Mutating an antibody Fv against an inorganic diphosphatase

The target was an inorganic diphosphatase from the Terrabacteria group, possibly a single domain of it. All structures and outcomes here came from model predictions, not from experiments.

Target sequence: MENYLGKRVNVIIDRPLGSNHPKYNLIYTLNYGYIPNTISGDGKEFDCYIIGEFEPLKKYEGYVVAIIKRENDVEDKLVVCREFNKYNKDQIKSLVEFQERFFKSQVVTMIK

Starting Fv: VH: QVQLQQSGAELVKPGASVKLSCKASGYTFTIYPTNWVRQRPEQGLEWIGWILPVMGQIQYNEKFKGKATLTTDTSSSTAYMQLSRLTSEDSAVYFCARIDQDDGMDYWGQGTLVTVSA VL: DIVMTQSPATLSVTPGDRVSLSCRASQSLGRFLHWYQQKSHESPRLLIKYIKARESGIPSRFSGSGSGSDFTLSINSVEPEDVGVYYCQNDLVLPLTFGAGTKLELK

This is the structural model for those sequences.
Amino acid sequence: MENYLGKRVNVIIDRPLGSNHPKYNLIYTLNYGYIPNTISGDGKEFDCYIIGEFEPLKKYEGYVVAIIKRENDVEDKLVVCREFNKYNKDQIKSLVEFQERFFKSQVVTMIK
Amino acid sequence: QVQLQQSGAELVKPGASVKLSCKASGYTFTIYPTNWVRQRPEQGLEWIGWILPVMGQIQYNEKFKGKATLTTDTSSSTAYMQLSRLTSEDSAVYFCARIDQDDGMDYWGQGTLVTVSA
Amino acid sequence: DIVMTQSPATLSVTPGDRVSLSCRASQSLGRFLHWYQQKSHESPRLLIKYIKARESGIPSRFSGSGSGSDFTLSINSVEPEDVGVYYCQNDLVLPLTFGAGTKLELK
């Protein structure tokens, strides 16, 4: 997972900014999606949060700037934006809290 | 090891109620939705609903509103489904299943047979 | 409600055959399509999630493909243990819905 930090990726958004999750009582305060054709050790495409964008999107190209590591180990998430070093761990944690507050998770960045 | 252990078979009369249980082990019960799925004889699968303790959220298939009531006991990691006003059409195997967010139902209980007979 | 239509209803095969099971959704699902296998007298088992991602422990002979509203489960060399019913499932919106299943049986 950590080998994705710093990589440029293409993201398909399936939860646009401002949308309701169709199954959970959850409003997306950012764009959320997945990186096509990526395979974790268990075959799943990686999910990711897009930060630093303020319009709903359909797709996005950016850099992996953080990993959200959940204690249940099957649900690690990537964090993608256009700029390195713009957001620290606390800022990233705040941006993803709308969903991550329901889990026990840690933010891992390139700067430990 | 993740496991969902369901309660034993039920034989009940029309008009009665039954409460089925699904005991989870090997994972953090409160952060995964527990789904309930019906399979009538020689038929496919029907989603009844789910309960997700961490968000305090319960969702029902409209078809089963008023029929099924979902609850949990988080201290025992157990999900419950009460089926009320039973008729012969409710005779089926009832499964519980864990869902991992949007990743599908990755672990299933063994099923509980409910037979409604006059 | 999203209607999931599977075909054929029954597929009779010989071990070693390459087979394809069809699933069509009544609207686009994006990637939120999963496949399950149910053997006789057993609970369903998740085979493939997100159209093509094999679940842990699933043999490589199983593969998924498709997009939008048309999906295929392929078995590139059927084994006798693959006998059972295969269900596709909408996971895009509630209610979660399953197809009627394709029964895979030996000739």

Numbering is sequential along each chain. Binder residues are labelled VH or VL, and all others belong to the target.

The starting Fv gathered around the target loop from His21 to Asn25. VH Pro33, VH Trp50, VH Leu52 and VH Met55 lay against Tyr24, while VH Asp102 formed salt bridges with Arg15 and Lys23. VL Arg31 paired with Asp14 and Asp47, and CDR-L2 rested on Lys44 and Glu45. Each mutant was built on, and compared with, the best design so far, called the template.

Mutant 1. I'd call VH p.Gln101Phe with VL p.Asp91Asn a predicted winner for binding. In CDR-H3, VH Phe101 gave up the glutamine's hydrogen bond to Arg70 and its contact with Phe103, but kept the backbone bond to Tyr24 and settled against His21, Tyr24 and Leu26. In CDR-L3, VL Asn91 traded a salt bridge with Lys23 for a hydrogen bond. Burying a ring among largely nonpolar neighbours may have outweighed these losses, though neither mutation was tested alone. This mutant became the template.

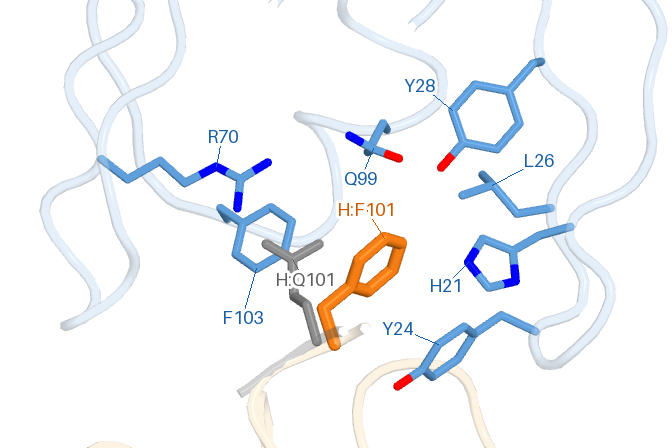
VH p.Gln101Phe near target His21, Tyr24, Leu26 and Arg70, with the old side chain gray, the new one orange and target residues blue. The close-ups each come from a single predicted structure, whose polar contacts are dashed; the text goes by what most predictions agree on, which may be fewer bonds.

Mutant 2. In silico, VH p.Gln57Glu with VL p.Arg31Leu lowered affinity sharply. No reliable pose emerged. In the template, VH Gln57 of CDR-H2 had hydrogen-bonded to the Lys23 backbone, and VL Arg31 of CDR-L1 had bridged Asp14 and Asp47. Glutamate lacks the amide's donor group and leucine cannot pair with acids, so either could have been responsible. The template was kept.

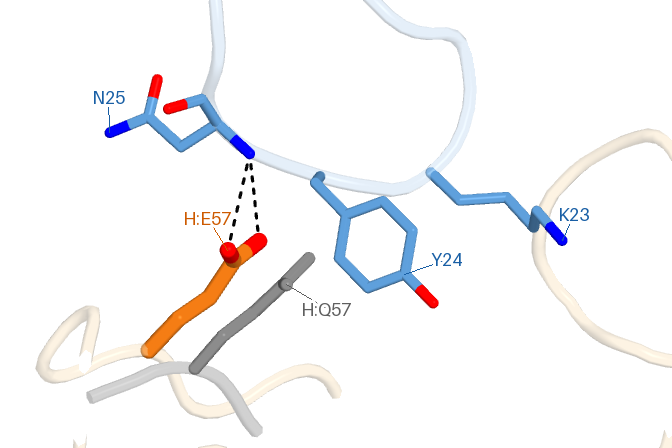
VH p.Gln57Glu beside target Lys23, Tyr24 and Asn25.

Mutant 3. VL p.Tyr50Asp with VL p.Ala53Asp was annotated as probably a much worse binder. Both CDR-L2 positions had rested against Lys44, but the new aspartates ended up near Glu45, and VL Lys49 lost its salt bridge to Asp42. Despite its lysine, this target loop is acidic overall and probably repelled the added charge. Both mutations were dropped.

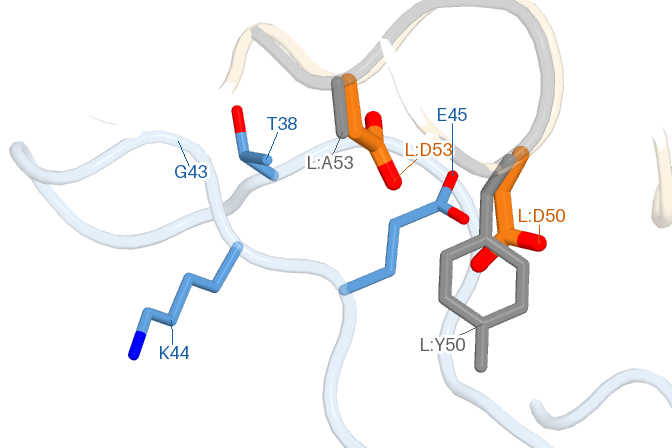
VL p.Tyr50Asp and VL p.Ala53Asp near target Lys44 and Glu45.

Mutant 4. VH p.Tyr27Leu with VH p.Tyr32Met was expected to weaken the complex. In CDR-H1, VH position 27 made no lasting target contact with either residue, while VH Met32 lost the tyrosine's hydrogen bond to the Asp73 backbone. Bonds gained elsewhere, to Asn25 and Lys44, did not compensate. The tyrosines may also have supported the shape of their own loop, and both were retained.

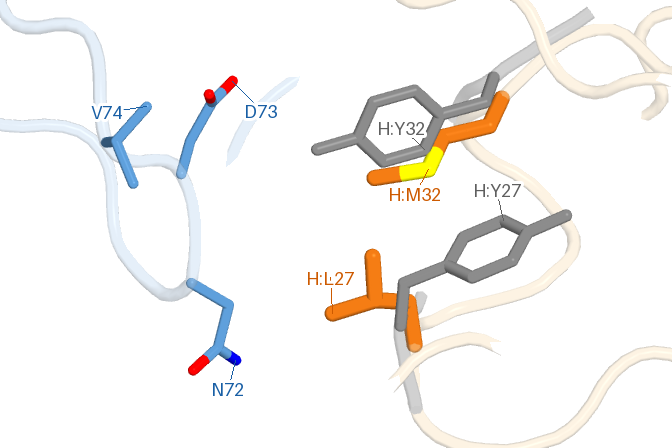
VH p.Tyr27Leu and VH p.Tyr32Met with target Asn72, Asp73 and Val74.

Mutant 5. With VH p.Thr28Ala and VH p.Ile31Leu, predicted affinity roughly matched the template's. VH Thr28 had only grazed Asn72, and alanine made no persistent contact. VH Ile31 had leaned on Asn72 and Phe103, whereas leucine just brushed Asn72 and Phe102. This edge of CDR-H1 appeared tolerant of modest changes, but the template stayed as it was.

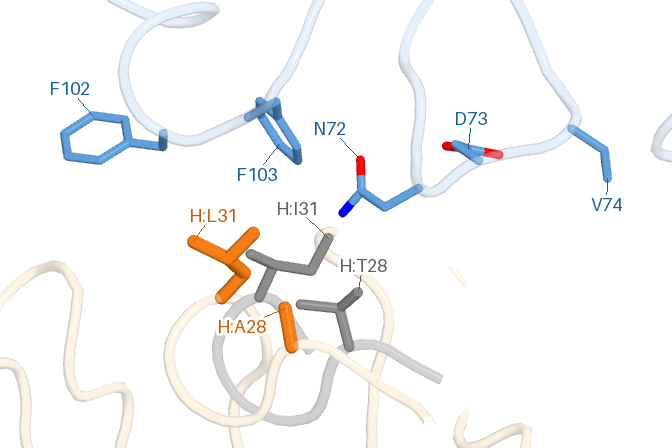
VH p.Thr28Ala and VH p.Ile31Leu near target Asn72, Phe102 and Phe103.

Mutant 6. I'd call VH p.Val54Ala with VH p.Asp103Ile a predicted loser for binding. Shortening VH Val54 in CDR-H2 removed most of its contact with Phe102. In CDR-H3, VH Ile103 lay against Lys44 and Glu75, relieving the aspartate's closeness to Asp42 but sacrificing its salt bridge with Lys44. A greasy side chain among charges and a gap beside an aromatic ring were both plausible costs. Neither mutation was kept.

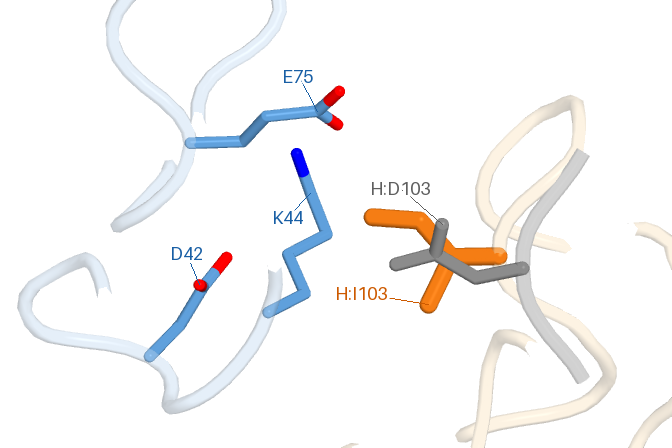
VH p.Asp103Ile among target Asp42, Lys44 and Glu75.

Mutant 7. In silico, VH p.Phe101Ser with VH p.Asp102Thr caused a large fall in affinity. The mutant could not be placed with confidence. It lacked both the ring that had met His21, Tyr24 and Leu26 and the carboxylate that had engaged Arg15, Lys23 and His21. Small neutral side chains probably could replace neither, and the template stood.

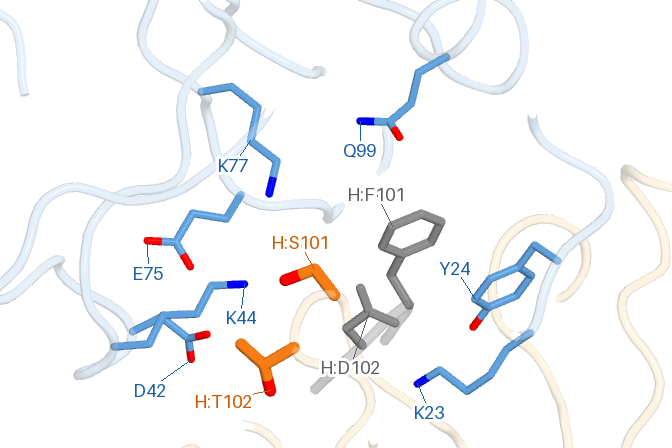
VH p.Phe101Ser and VH p.Asp102Thr, laid onto the template's pose, with target Lys23, Tyr24, Lys44 and Gln99.

Mutant 8. VH p.Phe101Leu with VL p.Tyr50Gln was marked as probably a worse binder. VH Leu101 held on to Tyr24 but no longer reached His21 or Leu26, while VL Gln50 lay against Lys44 as the tyrosine had. The contacts suggested that VH position 101 needed a ring's breadth as well as hydrophobicity, although the VL mutation may have contributed. The pair was discarded.

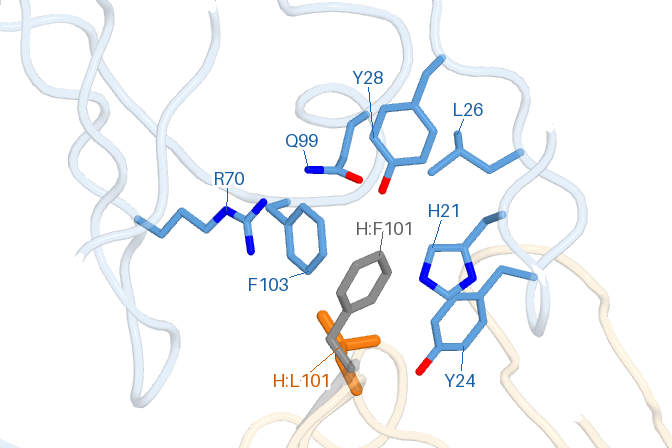
VH p.Phe101Leu near target His21, Tyr24 and Leu26.

Mutant 9. VH p.Tyr32Ile with VL p.Ala53Pro was expected to weaken the complex greatly. VH Ile32 lost the bond to the Asp73 backbone, while VL Pro53 touched Gly43 as well as Lys44. These changes hardly explained so large a drop. Proline may have strained CDR-L2, or the branched isoleucine may have unsettled CDR-H1. The template was unchanged.

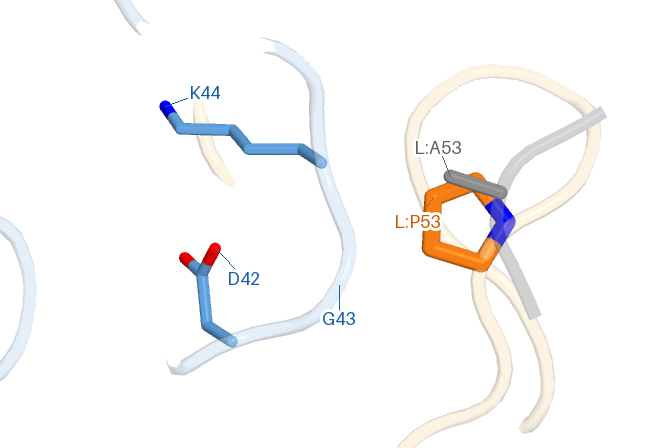
VL p.Ala53Pro beside target Asp42, Gly43 and Lys44.

Mutant 10. With VH p.Pro33Asn and VL p.Ala53Ser, predicted affinity rose above the template's. In CDR-H1, VH Asn33 hydrogen-bonded to Tyr24, which the proline had merely lain against. VL Ser53 kept the contact with Lys44 and added a bond to the Gly43 backbone. Serine offers a small, neutral donor, unlike the aspartate and proline tried there, although the credit could not be divided between the mutations. This mutant became the template.

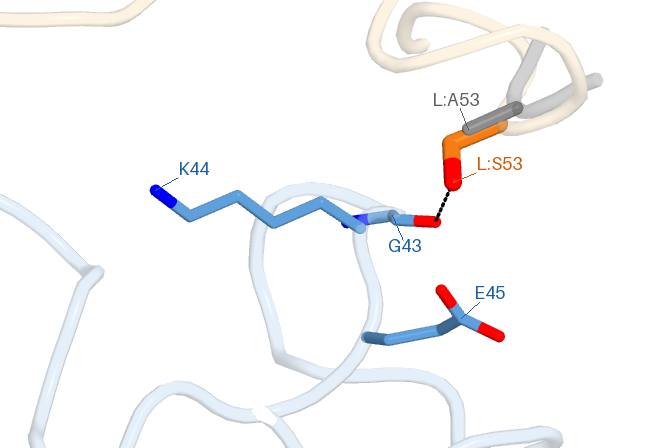
VL p.Ala53Ser beside target Gly43, Lys44 and Glu45.

Mutant 11. I'd call VH p.Ile31His with VH p.Asp102Asn a heavy loser in predicted binding. VH His31 lay against Phe103, where the isoleucine had met Asn72. VH Asn102 hydrogen-bonded to His21 and Lys23, but the salt bridges with Arg15 and Lys23 were gone. Since asparagine nearly matches aspartate in shape, the missing charge was the likelier cause. Neither mutation was carried forward.

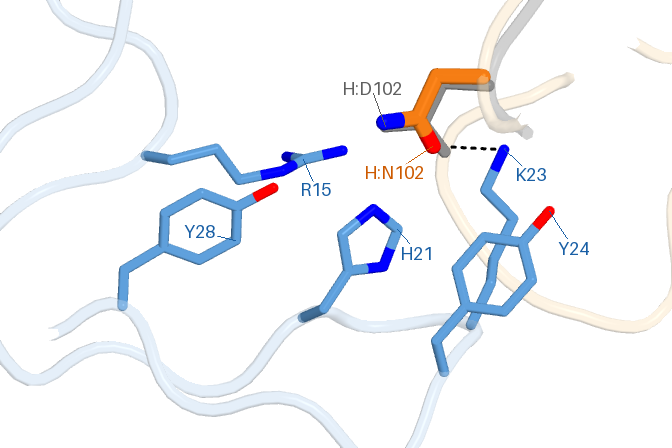
VH p.Asp102Asn among target Arg15, His21 and Lys23.

Mutant 12. In silico, VL p.Lys49His with VL p.Arg54Asp left affinity about the same. In the framework, VL His49 lost the lysine's salt bridge with Asp42 but kept the bond to its backbone and gained contact with Lys44. VL position 54 only skimmed the target before and after. That salt bridge thus seemed dispensable or easily offset. The template was retained.

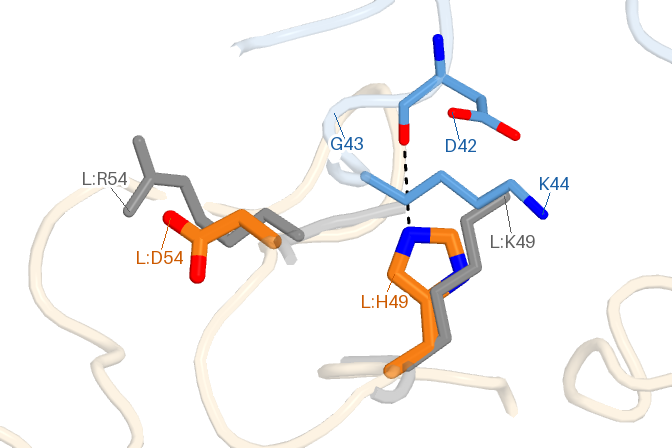
VL p.Lys49His and VL p.Arg54Asp near target Asp42, Gly43 and Lys44.

Mutant 13. VH p.Tyr32Trp with VH p.Asp102Gly was annotated as probably a far worse binder. It gave no dependable pose. VH Tyr32 had only grazed Asn72 and Asp73 in this template, though a larger ring could have crowded its loop. Glycine removed the side chain that had tied together Arg15, His21 and Lys23, probably the greater loss. Both mutations were set aside.

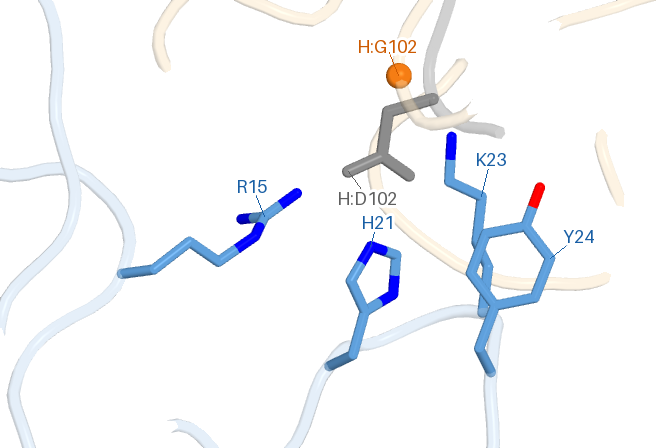
VH p.Asp102Gly with target Arg15, His21, Lys23 and Tyr24.

Mutant 14. VH p.Asn33Arg with VL p.Arg31Met was expected to weaken the complex severely. Its binding mode was uncertain. Arginine may have been too long for the spot where VH Asn33 had bonded to Tyr24. Methionine, like leucine earlier, lacked the charge that VL Arg31 had offered Asp14 and Asp47. The template remained in place.

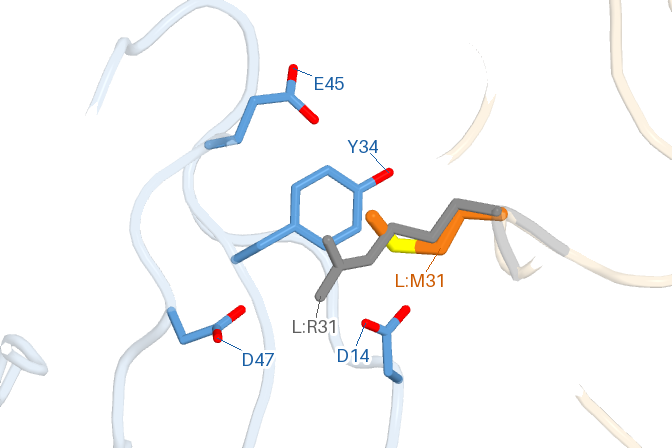
VL p.Arg31Met, laid onto the template's pose, near target Asp14, Tyr34 and Asp47.

Mutant 15. With VH p.Asp100Leu and VL p.Phe32Tyr, predicted affinity increased over the template's. In CDR-H3, VH Asp100 had only brushed Glu75, whereas leucine nestled against Val74. In CDR-L1, VL Tyr32 kept the ring against Asp14 and Arg15 and added a hydrogen bond to Asp14. Meanwhile VH Phe101 exchanged contact with His21 for Gln99 and Phe103. Removing an acid from an acidic neighbourhood and adding a well-placed hydroxyl could each have helped. This mutant became the template.

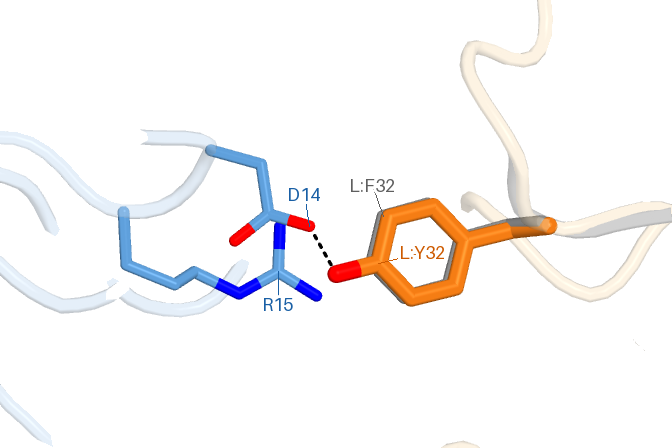
VL p.Phe32Tyr against target Asp14 and Arg15.

Mutant 16. I'd call VL p.Tyr32Asn with VL p.Leu92Phe a predicted loser for binding, by a wide margin. VL Asn32 lost the bond to Asp14 and scarcely reached Arg15. In CDR-L3, VL Phe92 made only glancing contacts, as the leucine had. Polarity without the ring's reach was apparently insufficient at VL position 32, and the pair was dropped.

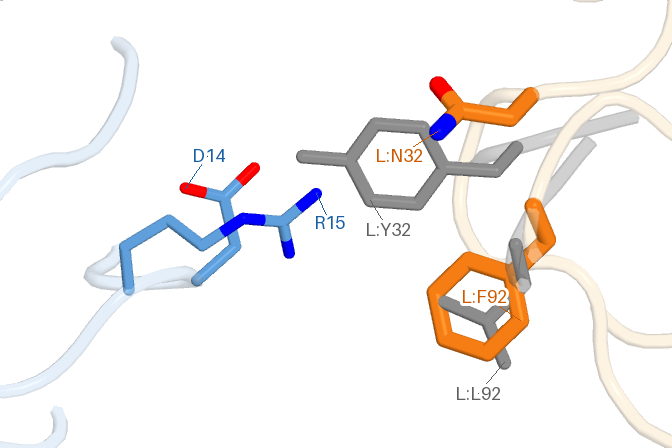
VL p.Tyr32Asn and VL p.Leu92Phe near target Asp14 and Arg15.

Mutant 17. In silico, VH p.Ile99Ser with VH p.Asp102Tyr reduced affinity steeply. No trustworthy pose was found. VH Ile99 had hardly touched Tyr24, though it may have supported CDR-H3. Tyrosine put a bulky neutral ring where VH Asp102 had paired with Arg15 and Lys23, and so probably shared the weakness of the other uncharged replacements. The template was kept.

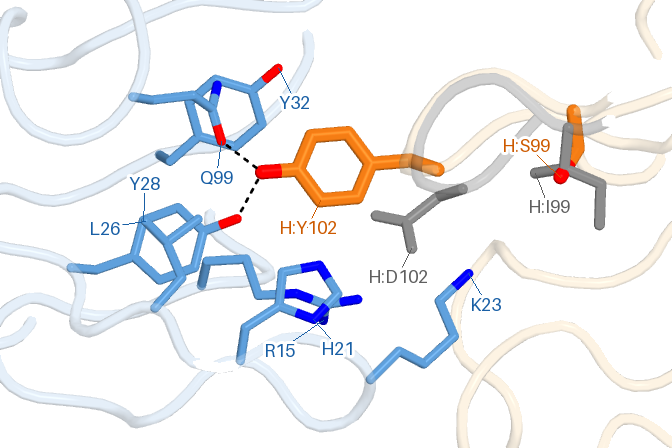
VH p.Ile99Ser and VH p.Asp102Tyr near target Arg15, His21 and Lys23.

The best design overall was mutant 15, with a confidently modelled interface and far better predicted binding than the starting Fv. It carried VH p.Pro33Asn, p.Asp100Leu and p.Gln101Phe, together with VL p.Phe32Tyr, p.Ala53Ser and p.Asp91Asn.

Final Fv: VH: QVQLQQSGAELVKPGASVKLSCKASGYTFTIYNTNWVRQRPEQGLEWIGWILPVMGQIQYNEKFKGKATLTTDTSSSTAYMQLSRLTSEDSAVYFCARILFDDGMDYWGQGTLVTVSA VL: DIVMTQSPATLSVTPGDRVSLSCRASQSLGRYLHWYQQKSHESPRLLIKYIKSRESGIPSRFSGSGSGSDFTLSINSVEPEDVGVYYCQNNLVLPLTFGAGTKLELK

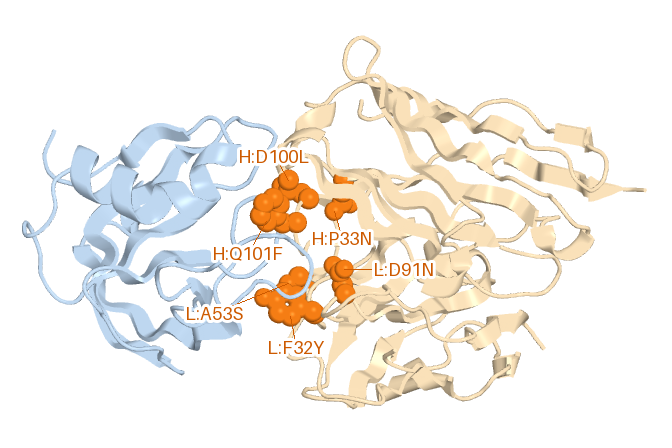
The whole final complex, with the target pale blue, the binder pale orange and side chains that differ from the start as orange spheres.

Because mutations came in pairs, what this target wanted at any one position remained an inference. The predictions favored two charged anchors: aspartate at VH 102 for Arg15 and Lys23, and arginine at VL 31 for Asp14 and Asp47. They favored rings at VH 101, between Tyr24 and the Gln99 and Phe103 helical patch, and at VL 32, where tyrosine also bonded to Asp14. Neutral hydrogen bonders suited VH 33 for Tyr24, VL 53 for Gly43 and VL 91 for Lys23, while leucine suited VH 100 beside Val74.

The predictions disfavored neutralizing either anchor, shrinking those rings, replacing VH Tyr32, placing acids near Glu45 and putting proline at VL 53. They also favored keeping VH Val54 against Phe102 and VH Asp103 paired with Lys44.